The target is a bacterial DUF1367 domain-containing protein.

Target sequence: MKICLIKGLDNKFSIAYPSDYEVARKLKAGKEYYFEVKNSRNIKFLRKFFALMKVVYENQEVYNNMDHLRRDLTVSAGFYTTRVTIKGETVIEAESISFSKMDAVQFSEFYDRILDEIIKYFPLTKEGIAEYIDQYY

Starting minibinder: GDAARKAFVFEKMAEAVVDNLELKRLNKKGKIDPEDFREFDAVYRELLRLFFKIQTSKATPELVSEFLALYRKEKAMYAALMALA

Folding the sequences together gives this model.
């Protein structure tokens, strides 16, 4: 359960987005709750990226797991780490992407590199993707 | 050749994906009959499956011909739905 809160000038917290009021209605008035603070500075970047992954996943027949698709595209775009196994083999792994640490320029470059890999292998156009994605997040 | 046939099929499939994204958008807005969209999407999904079969194997003339038959059906259904929207 995730609720986005905004801290006001009076140090009180309120619900930042109207869509989260439905989530908040599941909590009982007068009951105490613990909240873990997670600095999700660029929630729009996260939502945009995963909307892109969903569009690609829904328009392909190679992958049956969206996380596998996401990881492969991330690696293909150059966002990977390497490690050596106990057998001495080098393994390539997709980077763990932290959108909260990206500024707009960094996200734009990341998104464009993912998009360039997508249009190489999937029958999607940048225009078709942009129109669709902008409507749904 | 094989590469030329794959490139041709890729171009046509990219057009079909745009059609599907547009109709999906209109369906979500209530602009087309959901049952009609479901029928279109079923044809689109078969076209997509055949596309990836062609791209991940050999683009034989027989497979390309089958793809084009489905593509023409998709285009006819797309045009019919757009006329009603």
């Amino acid at each position: 359960m995730k609720i986005c809160l905004i801290k006001g000038l009076d140090n009180k917290f309120s619900i930042a987005y109207p869509s989260d009021y439905e989530v908040a209605r599941k909590l009982k008035a007068g009951k105490e709750y613990y909240f873990e603070v997670k600095n999700s500075r660029n929630i729009k970047f996260l939502r945009k990226f995963f909307a892109l992954m969903k569009v690609v996943y829904e328009n392909q027949e190679v992958y049956n797991n969206m996380d596998h698709l996401r990881r492969d595209l991330t690696v293909s775009a150059g966002f990977y780490t390497t490690r050596v196994t106990i057998k001495g083999e080098t393994v390539i792994e997709a980077e763990s992407i932290s959108f909260s640490k990206m500024d707009a320029v960094q996200f734009s470059e990341f998104y464009d590199r993912i998009l360039d890999e997508i249009i190489k292998y999937f029958p999607l156009t940048k225009e078709g993707i942009a129109e669709y994605i902008d409507q749904y997040y | 050749g094989d590469a030329a046939r794959k490139a041709f099929v890729f171009e046509k499939m990219a057009e079909a994906v745009v059609d599907n994204l547009e109709l999906k958008r209109l369906n979500k807005k209530g602009k087309i009959d959901p049952e009609d969209f479901r029928e279109f999407d079923a044809v689109y999904r078969e076209l997509l499956r055949l596309f990836f079969k062609i791209q991940t194997s050999k683009a034989t003339p027989e497979l390309v011909s089958e793809f084009l038959a489905l593509y023409r059906k998709e285009k006819a259904m797309y045009a019919a739905l757009m006329a009603l929207a």

None of these binders has been made or tested, so every structure and every effect on binding is a prediction.

## Design 1: K24→M

K24, on the binder's first helix, forms a salt bridge with target E58 and rests against target Y132. With methionine there, predicted binding decreases relative to the starting design.

The complex has no reliable pose to inspect. Methionine keeps much of lysine's reach but none of its charge, so the missing salt bridge is the likely cost.

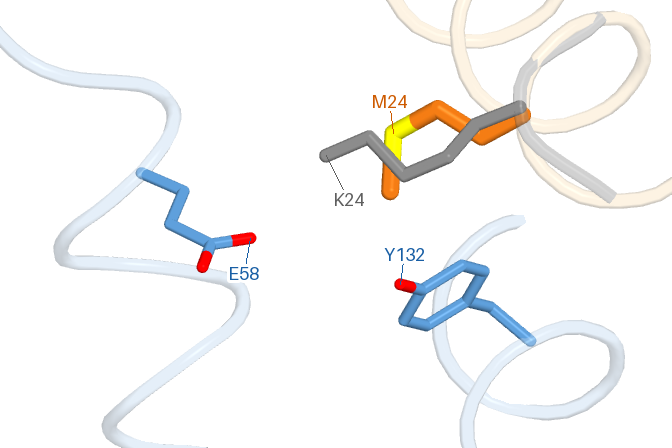
K24→M overlaid on the earlier pose, with the old side chain gray, the new one orange, and target E58 and Y132 blue. In every panel, a dashed line is a polar contact in that particular model; the text counts only contacts that most of the models share.

## Design 2: R25→I

The next binder residue, R25, lies against target Q135. The R25→I variant is predicted to engage the target less strongly than the starting design.

Its placement is uncertain, but a short, branched hydrocarbon is probably a poor substitute for a long, charged side chain beside this polar stretch of target helix.

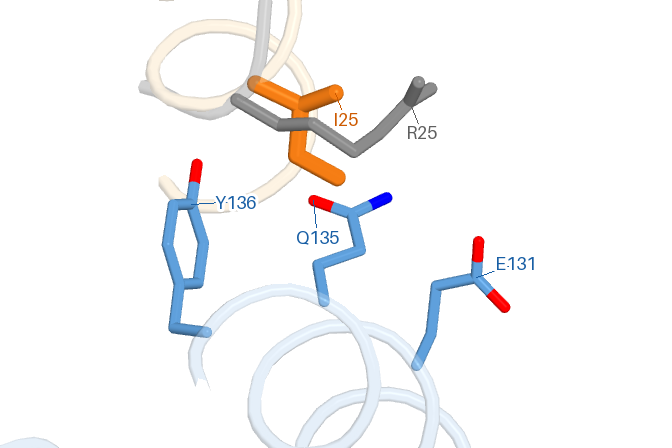
R25→I overlaid on the earlier pose, near target E131, Q135 and Y136.

## Design 3: A14→W

A14, also on the binder's first helix, touches P123 in a target loop. Following A14→W, the binder is expected to bind less tightly.

No dependable pose emerges. The broad, rigid indole may be hard to accommodate so close to the loop.

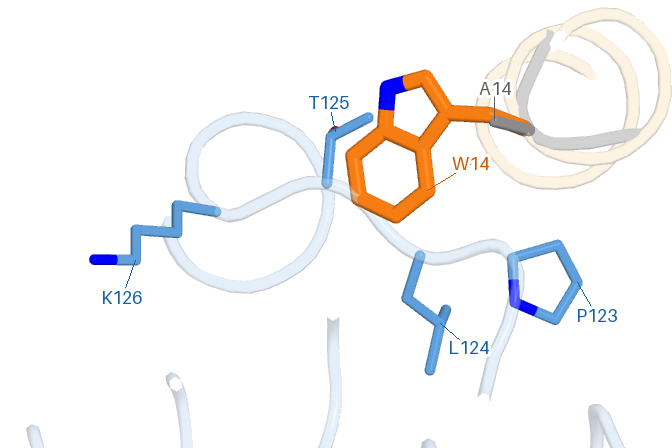
A14→W overlaid on the earlier pose, beside target P123, L124, T125 and K126.

## Design 4: A14→K

Here the same alanine, with its contact to target P123, becomes lysine. The variant performs far better in prediction than the starting design and becomes the current lead.

K14 keeps P123 and also reaches target T125. No salt bridge appears, so I would attribute the gain tentatively to shape: a slender, flexible chain can lie along the loop where tryptophan apparently cannot.

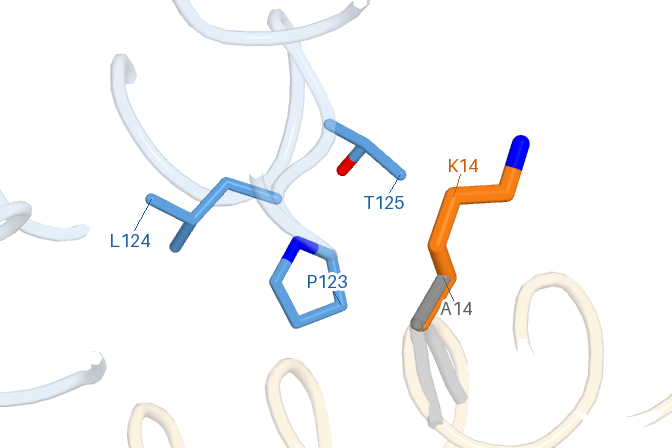
A14→K beside target P123, L124 and T125.

## Design 5: S57→T

S57 sits in a binder loop and makes no persistent contact with the target. Carrying S57→T, the binder is essentially unchanged in predicted binding, and the mutation is not kept.

Threonine makes no lasting contact either, as one might expect of a conservative swap away from the interface.

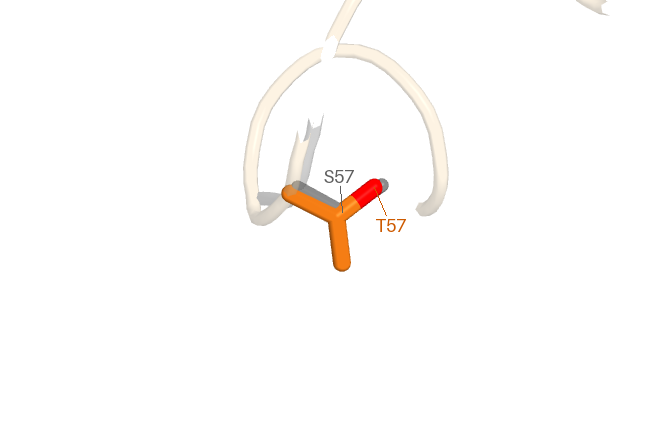
S57→T, with no target residue close enough to show.

## Design 6: V17→M

Binder V17, a helical turn beyond K14, packs against target P123 and L124. Methionine here brings a large drop in predicted binding from the current lead.

M17 touches the same two residues, so the contacts alone don't explain the loss. Compact valine may simply fit the space better.

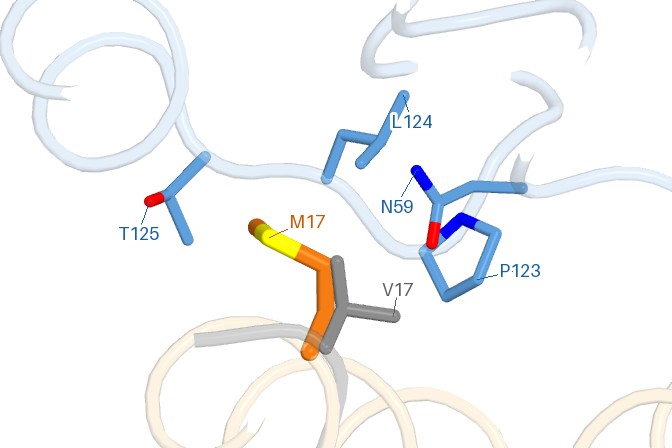
V17→M among target N59, P123, L124 and T125.

## Design 7: L48→Q

On the binder's second helix, L48 lies across another target loop, touching N59, Q60 and E61. The L48→Q variant is modelled as engaging the target far less strongly than the current lead.

The binding arrangement is left unresolved. Although these target residues are polar, their backbone and side-chain carbons offer a packing surface that may suit leucine better than an amide.

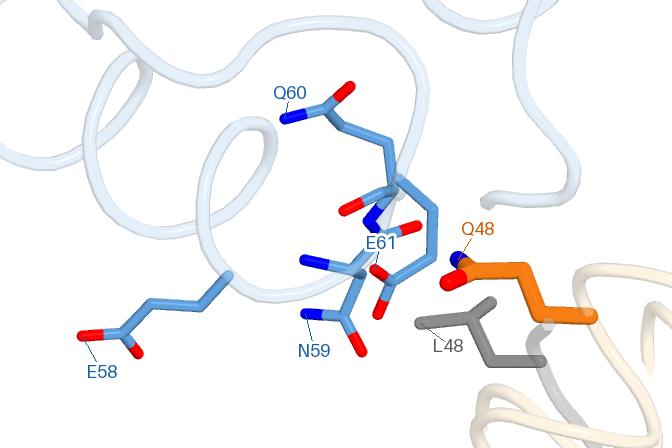
L48→Q beside target E58, N59, Q60 and E61.

## Design 8: F10→M

F10, early in the binder's first helix, contacts target Y121, F122 and P123. After F10→M, the binder is predicted to bind more tightly, and this becomes the current lead, with K14 retained.

M10 itself touches only P123 in this model, but contacts shift farther along the helix. Binder L21 gains a backbone hydrogen bond to target Q135 and packs against Y136, while binder E22 meets target Y132. Binder K24 and K28 lose their contacts with that tyrosine. Removing the rigid ring perhaps lets the whole helix settle more favorably.

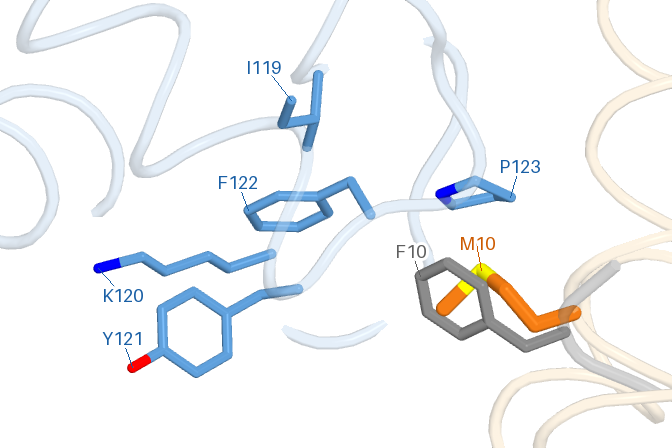
F10→M beside target residues I119 through P123.

## Design 9: M13→A

Binder M13 also rests on target P123. Trimmed to alanine, it gives a design whose predicted performance is on par with the current lead, which keeps its methionine.

A13 still touches the proline, suggesting that the longer side chain is dispensable. Elsewhere, binder R45 and R49 gain salt bridges to target E61 and binder L48 loses touch with target Q60, with no clear net effect.

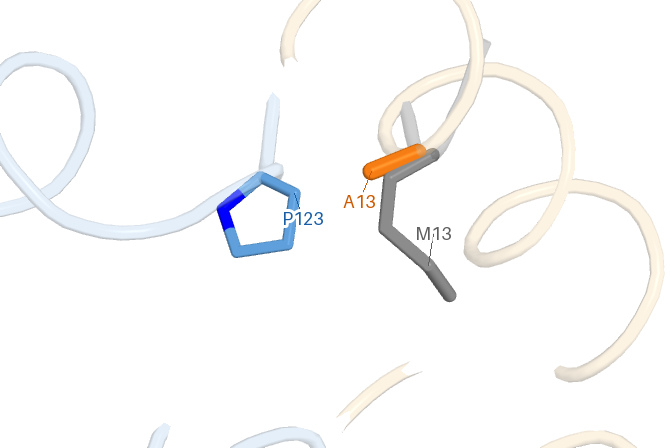
M13→A next to target P123.

## Design 10: L21→A

Binder L21 packs against target Y132 and Y136, and has the backbone hydrogen bond to Q135. Carrying L21→A, the binder is severely impaired in predicted binding.

The model offers no trustworthy pose. Alanine could still make a backbone hydrogen bond, so the likelier loss is the hydrophobic bulk against the two tyrosines.

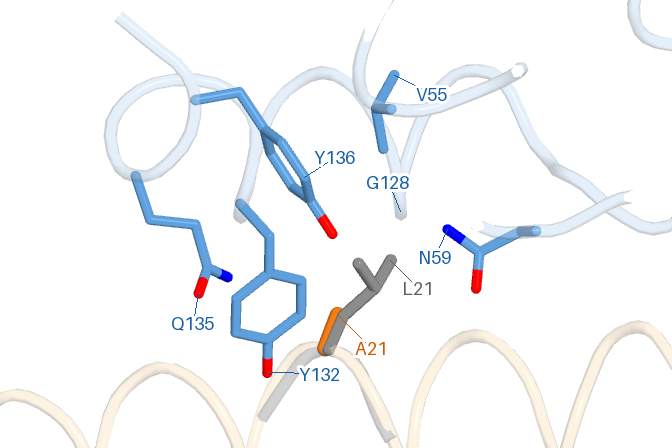
L21→A overlaid on the earlier pose, with nearby target residues including Y132, Q135 and Y136.

## Design 11: L21→E

The same leucine, seated against target Y132 and Y136, now becomes glutamate. The computed change in binding is a large decrease.

Again the complex is poorly defined. Glutamate has more bulk than alanine but would put a charge against the aromatic rings, so this position seems to need both size and nonpolar character.

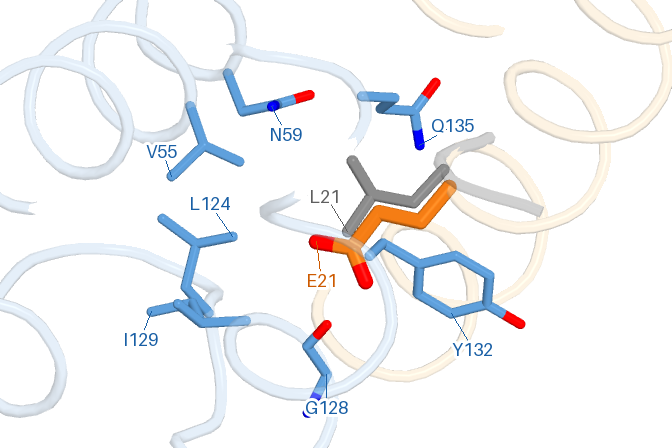
L21→E overlaid on the earlier pose, with nearby target residues including L124, I129, Y132 and Q135.

## Design 12: L48→K

This mutation puts lysine in place of binder L48, which covers target N59, Q60 and E61. The variant is predicted to engage the target much less strongly than the current lead.

No pose is convincing enough to read contacts from. Target E58 and E61 might look like inviting partners for a positive charge, but any attraction apparently fails to replace leucine's packing.

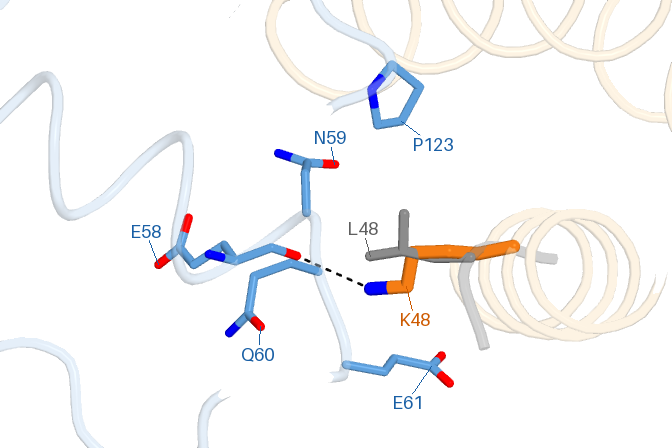
L48→K near target E58 through E61 and P123.

## Design 13: L48→N

Asparagine now replaces binder L48 over the same target residues, N59 to E61. Following L48→N, the binder is expected to bind less tightly than the current lead.

N48 hydrogen-bonds to the backbone of target N59 and still touches Q60 and E61, while binder N20 gains a hydrogen bond to N59. However, the binder loses hydrogen bonds from K24 to target Y136 and from R45 to the target E58 backbone, along with F52's packing on target E61. Asparagine's leucine-like branching and new hydrogen bond may explain why it costs less than glutamine or lysine.

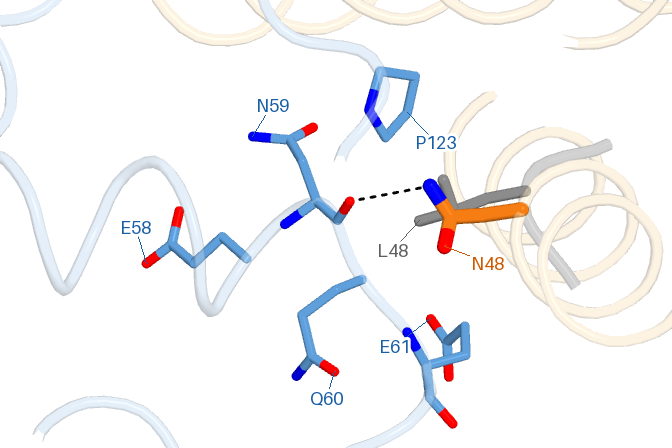
L48→N near target E58 through E61 and P123.

## Design 14: L48→M

Methionine offers a nonpolar replacement for binder L48 against target N59, Q60 and E61. In prediction, the variant performs far worse than the current lead.

M48 keeps all three contacts and adds target P123, yet the first helix suffers: binder V17 loses target L124, and binder L21 loses both target Y136 and the hydrogen bond to Q135. The longer chain may nudge the binder out of place. With all four substitutions faring worse, leucine's shape seems to matter as well as its hydrophobicity.

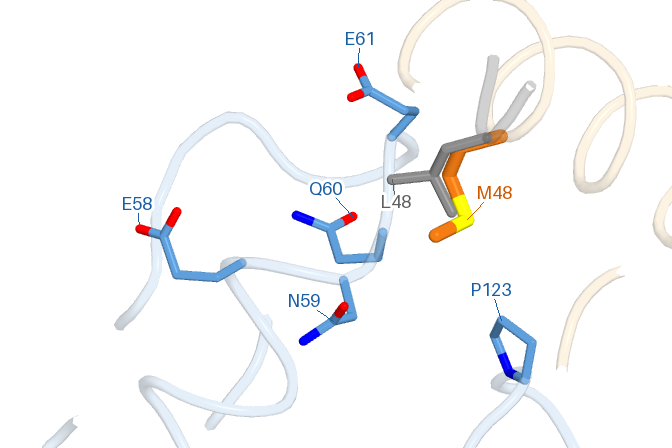
L48→M near target E58 through E61 and P123.

## Design 15: E22→R

E22, on the binder's first helix, lies against target Y132. Carrying E22→R, the binder is improved in predicted binding and becomes the current lead.

R22 keeps the packing and adds a hydrogen bond to Y132, which plausibly accounts for the gain. The charge reversal may also suit a target helix bearing E131 and D134, though R22 forms no salt bridge here.

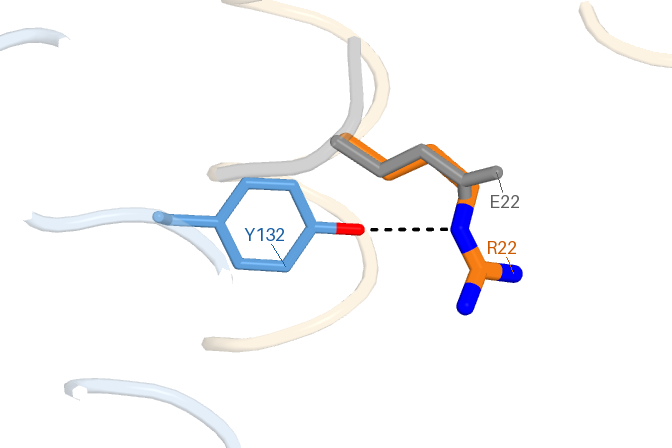
E22→R against target Y132.

## Design 16: R25→V

In the current lead, binder R25 hydrogen-bonds to the backbone of target E131, packs on Y132 and forms a salt bridge with D134. With valine in its place, predicted binding decreases.

V25 touches target Y132 and Q135 but can make neither polar interaction. Binder R22 gains a salt bridge to target E131 and gives up its packing on Y132, which binder K24 now touches. Binder M10 loses a contact the lead has with target F122, and binder L21 loses target Y136. As with isoleucine, the likely problem is the loss of arginine's reach and polar tip.

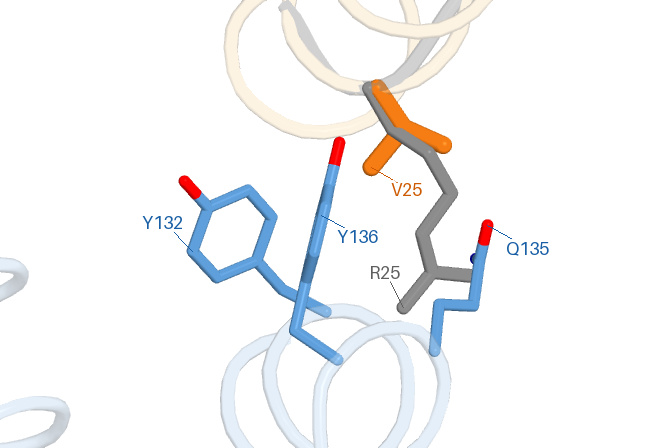
R25→V near target Y132, Q135 and Y136, with the previous binder overlaid on the new pose.

## What the target wants

Design 15 is the best overall, combining A14→K, F10→M and E22→R. It is predicted to bind far better than the starting design, with a confidently modelled interface.

Final sequence: GDAARKAFVMEKMKEAVVDNLRLKRLNKKGKIDPEDFREFDAVYRELLRLFFKIQTSKATPELVSEFLALYRKEKAMYAALMALA

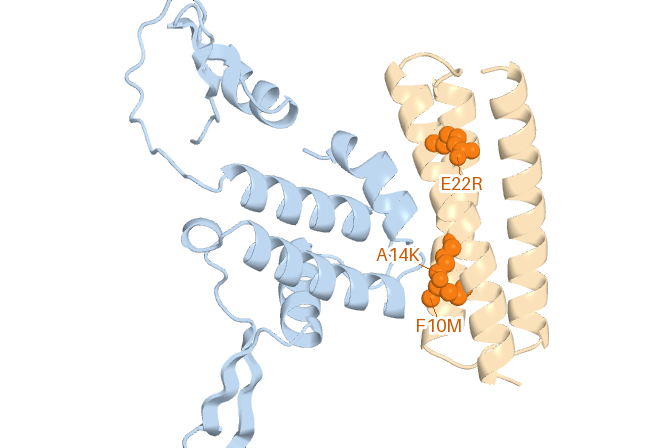
The final complex, with the target pale blue, the binder pale orange and the side chains changed from the start as orange spheres.

The predictions favor close-fitting side chains around the target's F122–T125 loop. On the binder, that means methionine over phenylalanine at 10, slender lysine over alanine or tryptophan at 14, and compact valine over methionine at 17. Position 13 tolerates alanine. Binder F51 and F52 also pack on target P123, though neither was varied.

Along the target helix bearing Y132, the models favor leucine at binder position 21, flanked by arginines at 22 and 25 that combine packing with polar contacts. Binder K24 is best left to pair with target E58. At the target's N59–V62 loop, the preference is for leucine at binder position 48, alongside the untested F52 and the hydrogen bonds from binder Y44 and R45.

The changes predicted to hurt are shrinking or charging L21, replacing L48 even with methionine, placing a bulky ring at 14, lengthening V17, and trading K24 or R25 for nonpolar residues.